# A nanobody against 4-carboxymuconolactone decarboxylase

A proline set within a helix marks this site on 4-carboxymuconolactone decarboxylase from Alphaproteobacteria. The binder is a nanobody with three binding loops, CDR1 to CDR3. All structures and effects here come from computer prediction, not measurement.

Target sequence: MTQPKNPPAKDIVRRIAPKFAQLGNEILYGDIWERPELSKRDRSLITCAALVALGRTEQMATHFPLAIENGVSQAEIVEMITHMAFYAGWPAASSAAVRASEIFGAELDD

Starting nanobody: QVQLQESGGGLVQAGGSLRLSCAASGSISDAEYVGWYRQAPGKQREFVAISVEDREPYAGSVKGRFTISRDNAKNTVYLQMNSLEPEDTAVYYCNVLINKDKYWGQGTQVTVSA

Folding the sequences together gives this model.
Amino acid sequence: MTQPKNPPAKDIVRRIAPKFAQLGNEILYGDIWERPELSKRDRSLITCAALVALGRTEQMATHFPLAIENGVSQAEIVEMITHMAFYAGWPAASSAAVRASEIFGAELDD
Amino acid sequence: QVQLQESGGGLVQAGGSLRLSCAASGSISDAEYVGWYRQAPGKQREFVAISVEDREPYAGSVKGRFTISRDNAKNTVYLQMNSLEPEDTAVYYCNVLINKDKYWGQGTQVTVSA
């Protein structure tokens, strides 16, 4: 399949902030995420927890599935959200839980 | 308002392949993400694959066997399913998020026989 012509969000960011996009590809994902001191699984849990704490629900659509790809279970993401309610506050955790339900497409097993 | 219609499901033997299509009634070039989900009888709907930003995360059970893609010129999202297993039997749904609105298709049945 050919790549999509002009995907809107990633194309807009690359056009308006090309250095930001370059650093994301080359340094964040190409270097930091490849460093062996933490596994990709651990990096995904840390990233997801940070997104919960900061209320960044848009980026959860990327990082919750990426965490699954990196070996975090859906149950573990739900448990992380519960854990973060006590460190980041109930509204942030609640928003993350709603977003997790949307992203996973069904009720989660517990 | 976007309507989605899945197609390409059917009966296939284990080890076989299918390609699902999800035709949109309008442009999907502005979609924040597109995704495929599935629901087996008596089970909850589960995530299969999402295309978001420049990444295509997959559920672990399908990674390496399934590939999500899209063709914006045809307003169509695809799921190529290789090395199918009986556990892949489910109704498959596509989903797109456009301008903060989520749209779902009605689903297409995939049945994998041993």
């Amino acid at each position: 399949m050919t790549q999509p012509k002009n995907p809107p969000a990633k194309d807009i960011v690359r056009r308006i902030a090309p250095k930001f996009a370059q650093l994301g590809n080359e340094i964040l994902y190409g270097d930091i995420w490849e460093r062996p001191e933490l596994s990709k699984r651990d990096r995904s849990l840390i990233t997801c927890a940070a997104l919960v704490a900061l209320g960044r629900t848009e980026q959860m659509a990327t990082h919750f599935p990426l965490a699954i790809e990196n070996g975090v279970s859906q149950a573990e993401i739900v448990e992380m959200i519960t854990h973060m309610a006590f460190y980041a506050g109930w509204p942030a955790a609640s928003s993350a839980a709603v977003r997790a339900s949307e992203i996973f497409g069904a009720e989660l097993d517990d | 308002q976007v309507q989605l219609q899945e197609s390409g499901g059917g009966l296939v033997q284990a080890g076989g392949s299918l390609r699902l299509s999800c035709a949109a009634s309008g442009s999907i070039s502005d979609a924040e993400y597109v995704g495929w989900y599935r629901q087996a009888p008596g089970k909850q709907r589960e995530f299969v694959a999402i295309s978001v930003e420049d990444r295509e995360p997959y559920a672990g059970s399908v990674k390496g066997r399934f590939t999500i893609s899209r063709d914006n010129a045809k307003n169509t999202v695809y799921l190529q399913m290789n090395s199918l297993e009986p556990e892949d039997t489910a109704v498959y749904y596509c989903n797109v998020l456009i301008n903060k609105d989520k749209y779902w298709g009605q689903g297409t049945q995939v049945t994998v026989s041993a």

Numbering runs sequentially along each chain, not by an antibody scheme. Each round edits the best design so far and is compared with it.

## CDR2 and neighboring CDR1

Q: Round 1 is E32K/P57A. The binder's Glu32 grazes target Glu58 and Arg99, and its Pro57 rests on target Pro65 and Leu66. True or false: predicted binding weakens.

A: True, so the starting design stays. The variant has no reliable placement, leaving its contacts unknown. Lysine may repel Arg99, or alanine may loosen the loop.

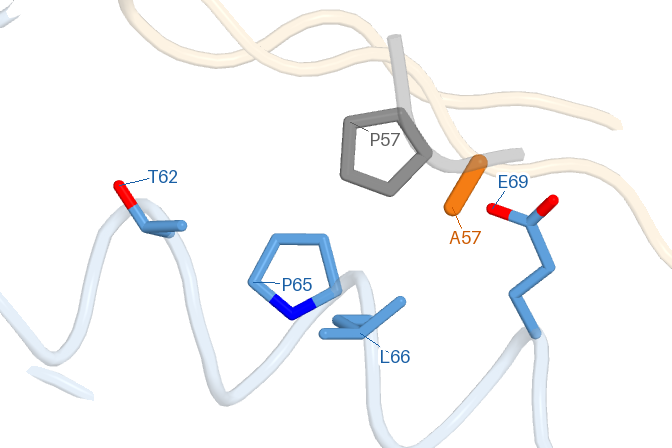
P57A near target Pro65 and Leu66, with the old side chain gray, the new one orange and target residues blue. These views use one predicted model apiece and draw its polar contacts as dashes; the description keeps to bonds found in a majority of the models.

Q: Round 2 is D54Q/R55S. The binder's Asp54 touches target Lys10, and its Arg55 lies against target Tyr29. How would affinity compare?

A: Predicted affinity is lower, and the pair is dropped. The pose is uncertain, but serine is probably too short to cover Tyr29.

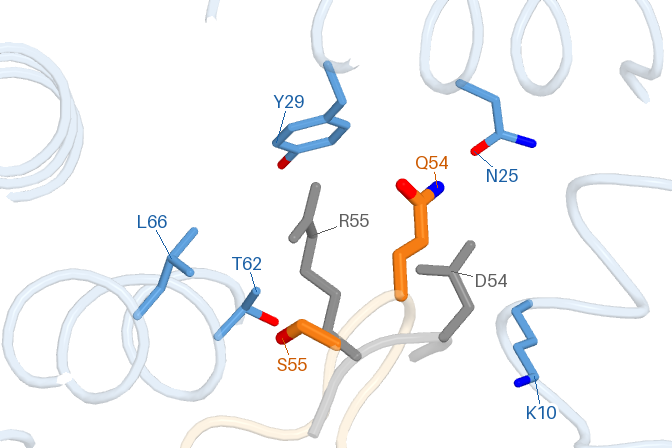
D54Q/R55S laid onto the earlier pose, near target Lys10 and Tyr29.

Q: Round 3 is V52N/R55E, replacing a valine against target Ala61 and Thr62 and the arginine on Tyr29. Would this make a poorer binder?

A: Yes, by prediction, and it is discarded. No dependable pose emerges; either the polar asparagine or the charge reversal could be responsible.

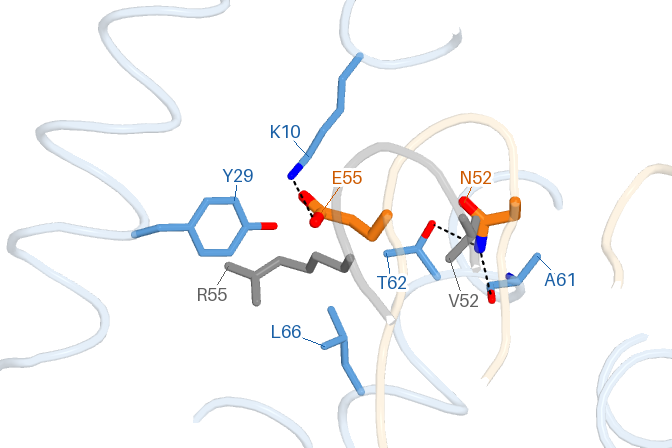
V52N/R55E near target Tyr29, Ala61 and Thr62.

Q: Round 4 is E53Y/P57I. The binder's Glu53 hydrogen-bonds to target Thr62 and, through its backbone, to Lys10; Pro57 covers target Pro65 and Leu66. Is binding strengthened, weakened or preserved?

A: Weakened, by this estimate, so neither edit stays. Placement is unclear. Tyrosine may crowd the loop, and isoleucine lacks proline's rigid ring.

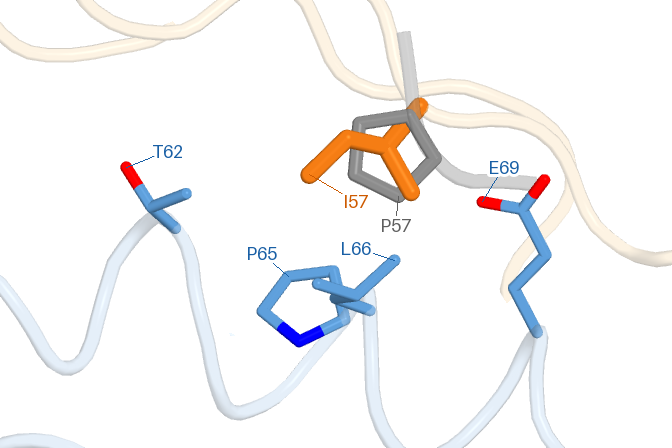
P57I near target Pro65 and Leu66.

Q: Round 5 is V52S alone, at the contact with target Ala61 and Thr62. What happens to affinity?

A: Predicted affinity falls, and valine stays. Although the pose is unresolved, this single edit suggests the patch needs nonpolar bulk, which also fits the asparagine result.

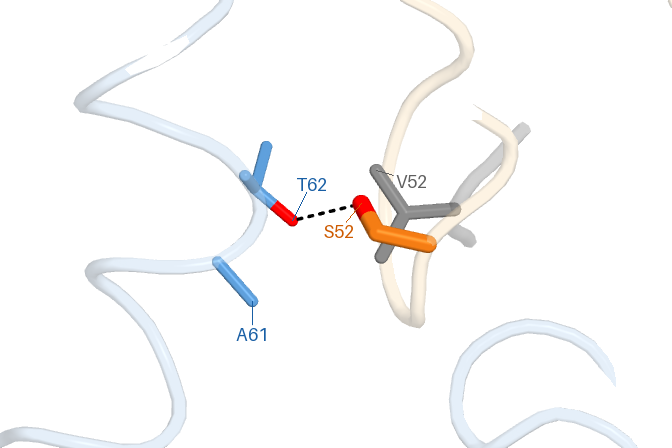
V52S beside target Ala61 and Thr62.

Q: Round 6 is D30T/R55P. The binder's Asp30 brushes target Pro8, and Arg55 leans on target Tyr29. Does this impair binding?

A: Yes, in the model, and the pair is rejected. With no trustworthy pose the cause is open, though proline could distort CDR2.

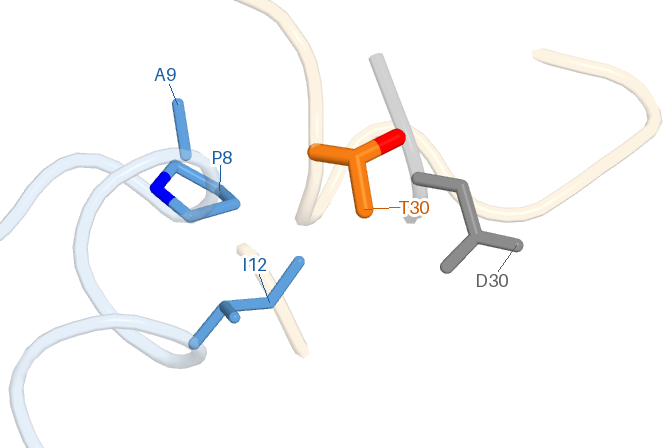
D30T near target Pro8 and Ala9.

Q: Round 7 is E32R/R55P, changing the glutamate near target Glu58 and Arg99 and the arginine on Tyr29. True or false: the variant binds less tightly.

A: True, as predicted, and it is set aside. Its placement is uncertain. Besides the proline, a positive charge facing Arg99 may be unwelcome.

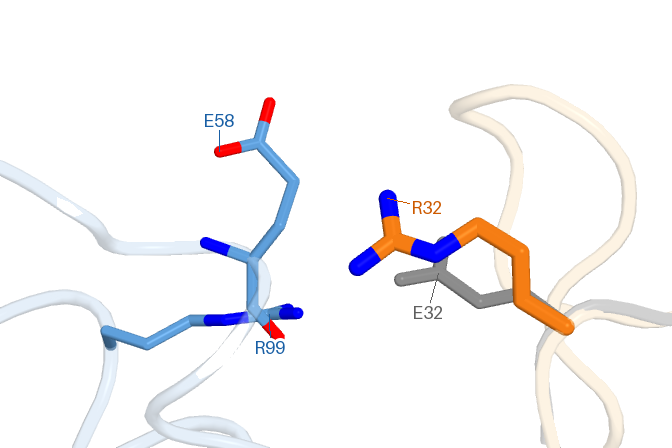
E32R laid onto the earlier pose, near target Glu58 and Arg99.

## Along CDR1

Q: Round 8 is Y33F, at a tyrosine that only skims target Ala61. How would affinity compare?

A: Predicted affinity is higher, and Y33F is carried forward. The binder's Phe33 settles against target Ile103. Removing the hydroxyl probably lets the ring fit this nonpolar surface without burying a polar group.

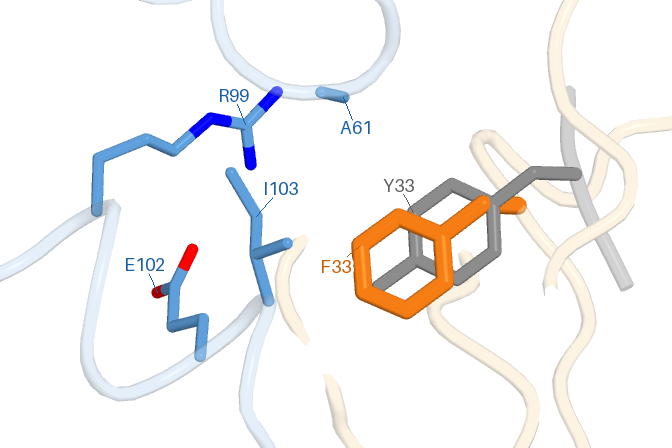
Y33F near target Ala61 and Ile103.

Q: Round 9 is S29D, at a serine with no lasting target contact. Would this make a poorer binder?

A: No, it is predicted to be about as good, and serine stays. Aspartate finds no partner either, which likely explains the tolerance.

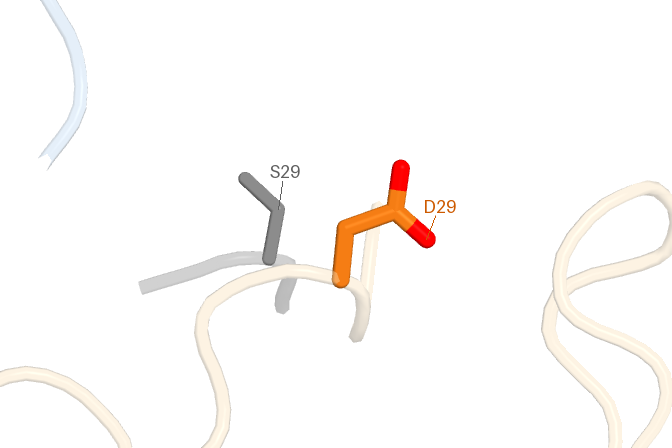
S29D, with no target residue close enough to draw.

Q: Round 10 is F33Y/P57A, changing the ring on target Ile103 and the proline on target Pro65 and Leu66. What is your estimate?

A: Predicted binding is much weaker, so both are dropped. No convincing pose remains. Restoring the hydroxyl undoes the gain of round 8, and losing proline may add to the cost.

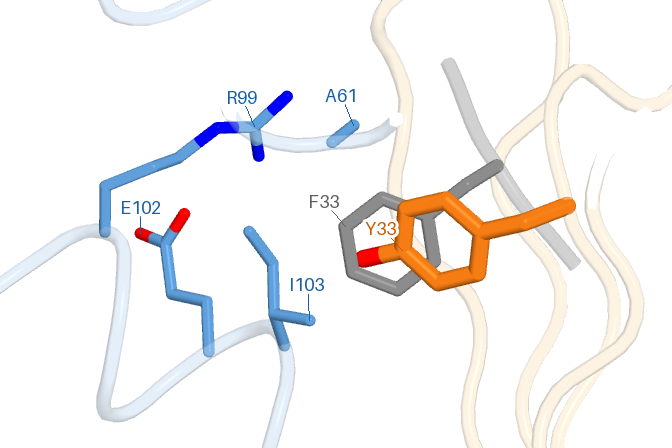
F33Y near target Ala61 and Ile103.

## CDR3 and the Tyr29 contact

Q: Round 11 is L97H/K102N. The binder's Leu97 grazes target Arg99 and Glu102, and its Lys102 lies against target Glu102 and Glu107. What happens to affinity?

A: Predicted affinity rises, and both edits join the best design so far. His97 presses against target Glu102, while Asn102 hydrogen-bonds to that residue's backbone. Compact polar groups may suit this edge, but the credit cannot be divided.

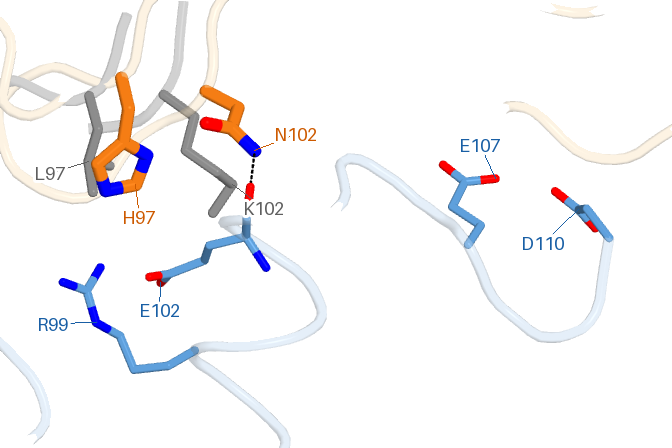
L97H/K102N near target Arg99, Glu102 and Glu107.

Q: Round 12 is R55G/N102K, replacing the arginine on target Tyr29 and the asparagine bonded to target Glu102's backbone. Does this impair binding?

A: Yes, severely in the prediction, and neither is kept. The binder's Lys102 forms salt bridges with target Glu102 and Glu107, and its Arg45 bonds to target Gly105's backbone. However, Gly55 loses Tyr29, while the binder's Asp30 and Asp54 lose target Asn6 and Lys10. Glycine may slacken CDR2, and new salt bridges evidently need not mean a better interface.

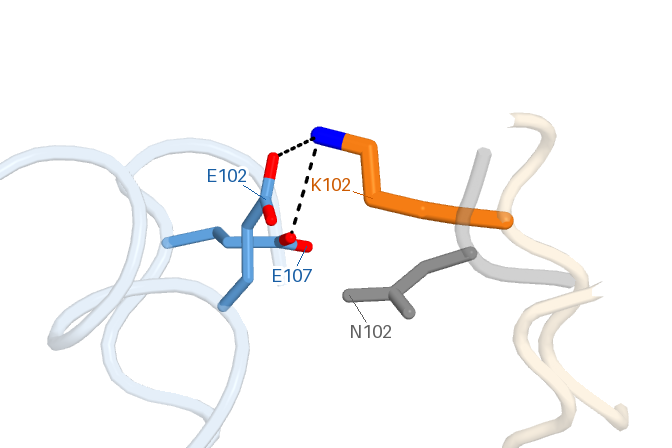
N102K near target Glu102 and Glu107, with the old binder laid onto the new pose.

## Across the target's helices

Q: Round 13 is P57K/Y58D. The binder's Pro57 sits on target Pro65 and Leu66, and its Tyr58 backbone hydrogen-bonds to target Glu69. True or false: binding weakens.

A: True, by a large predicted margin, so the pair is discarded. No clear pose results. Lysine may suit the nonpolar patch poorly, and aspartate may repel Glu69.

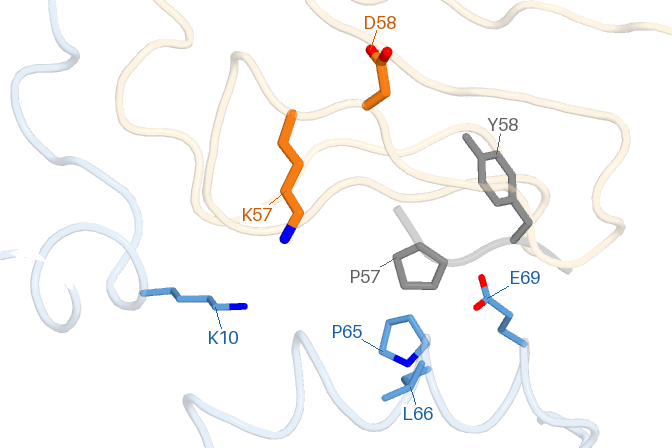
P57K/Y58D laid onto the earlier pose, near target Pro65, Leu66 and Glu69.

Q: Round 14 is E32D/F33L. The binder's Glu32 now forms a salt bridge with target Arg99, and Phe33 touches target Ala61 and Ile103. How would affinity compare?

A: Predicted affinity is far lower, and the edits are rejected. Both new residues lose touch with the target, probably through shorter reach. Binder contacts to target Asn6 and Glu69 are lost too, and Arg55 replaces Pro57 against target Leu66, suggesting a shifted fit.

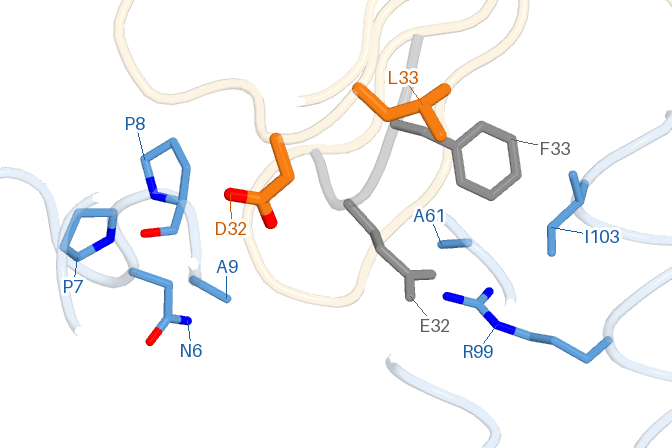
E32D/F33L near target Ala61, Arg99 and Ile103.

## Around the target's Lys10

Q: Round 15 is F33L/D54W, replacing the ring on target Ala61 and Ile103 and an aspartate now salt-bridged to target Lys10. Would this make a poorer binder?

A: Yes, a much poorer one by prediction, and it is dropped. The pose is unreliable. Leucine may again fall short, so tryptophan cannot be judged separately.

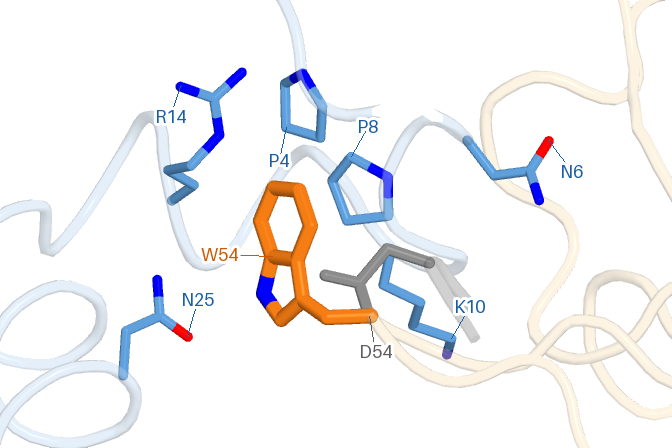
D54W near target Pro8 and Lys10.

Q: Round 16 is E53D, at a glutamate that now just brushes target Lys10 and Thr62. Is binding strengthened, weakened or preserved?

A: Roughly preserved, by this estimate, and the edit is not adopted. The binder's Asp53 rests against Lys10, apparently a minor change at the same charge.

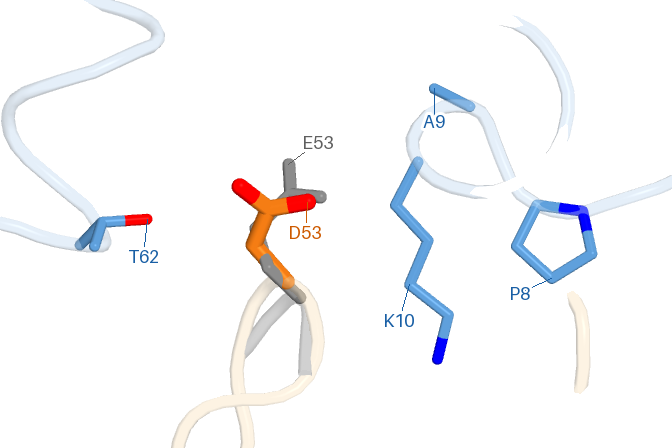
E53D near target Lys10 and Thr62.

Q: Round 17 is E53D/D54L, changing that same glutamate and the aspartate paired with target Lys10. What happens to affinity?

A: Predicted affinity rises, and both edits are kept. The binder's Asp53 hydrogen-bonds to the backbone of target Ala9 and Lys10, and Leu54 lies against target Pro8 and Lys10. Its Asp30 gains a backbone bond to target Lys5, though Arg55 now sits near the like charge of Lys10. Since E53D alone changes little, leucine probably drives the gain, perhaps by covering nonpolar carbon and helping seat Asp53.

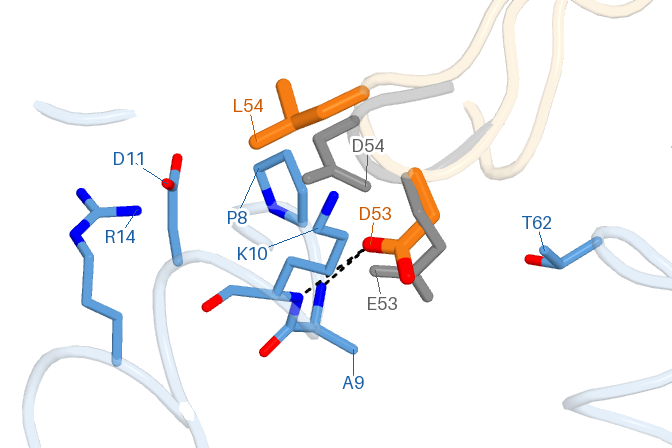
E53D/D54L near target Pro8, Ala9 and Lys10.

## What this target wants

The best design overall carries Y33F/E53D/D54L/L97H/K102N. It is predicted to bind far better than the start, with moderate confidence in the modelled interface.

Final nanobody: QVQLQESGGGLVQAGGSLRLSCAASGSISDAEFVGWYRQAPGKQREFVAISVDLREPYAGSVKGRFTISRDNAKNTVYLQMNSLEPEDTAVYYCNVHINKDNYWGQGTQVTVSA

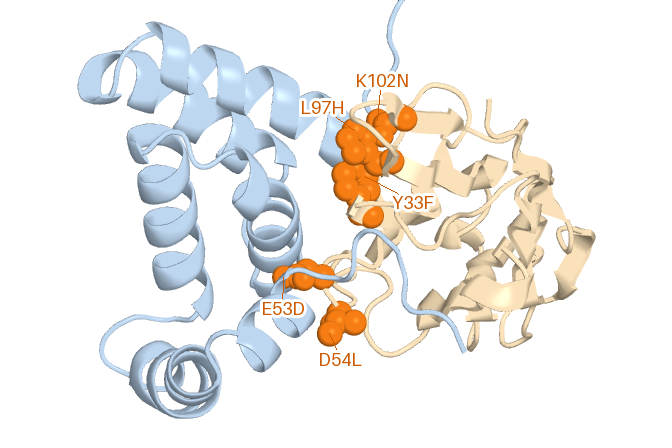
The final complex, target pale blue and binder pale orange, with side chains that differ from the start as orange spheres.

The predictions favor nonpolar cover for the target's helices: binder Phe33 on Ile103, Val52 on Ala61 and Thr62, and Pro57 on Pro65 and Leu66. The binder's unedited Tyr37, Phe47 and Ile50 extend that surface, and its Lys63 pairs with target Glu69.

Near target Pro8 to Lys10, they favor a short hydrogen-bonding Asp53 beside a nonpolar Leu54. Elsewhere they favor binder Glu32 reaching target Arg99, Arg55 lying on target Tyr29, and His97 with Asn102 at target Glu102.

The clearest things to avoid are a ring hydroxyl at binder position 33 and a small polar residue at 52. Replacing Glu32, Arg55 or Pro57, or putting leucine at 33, also accompanies weaker predicted binding, though always alongside another edit.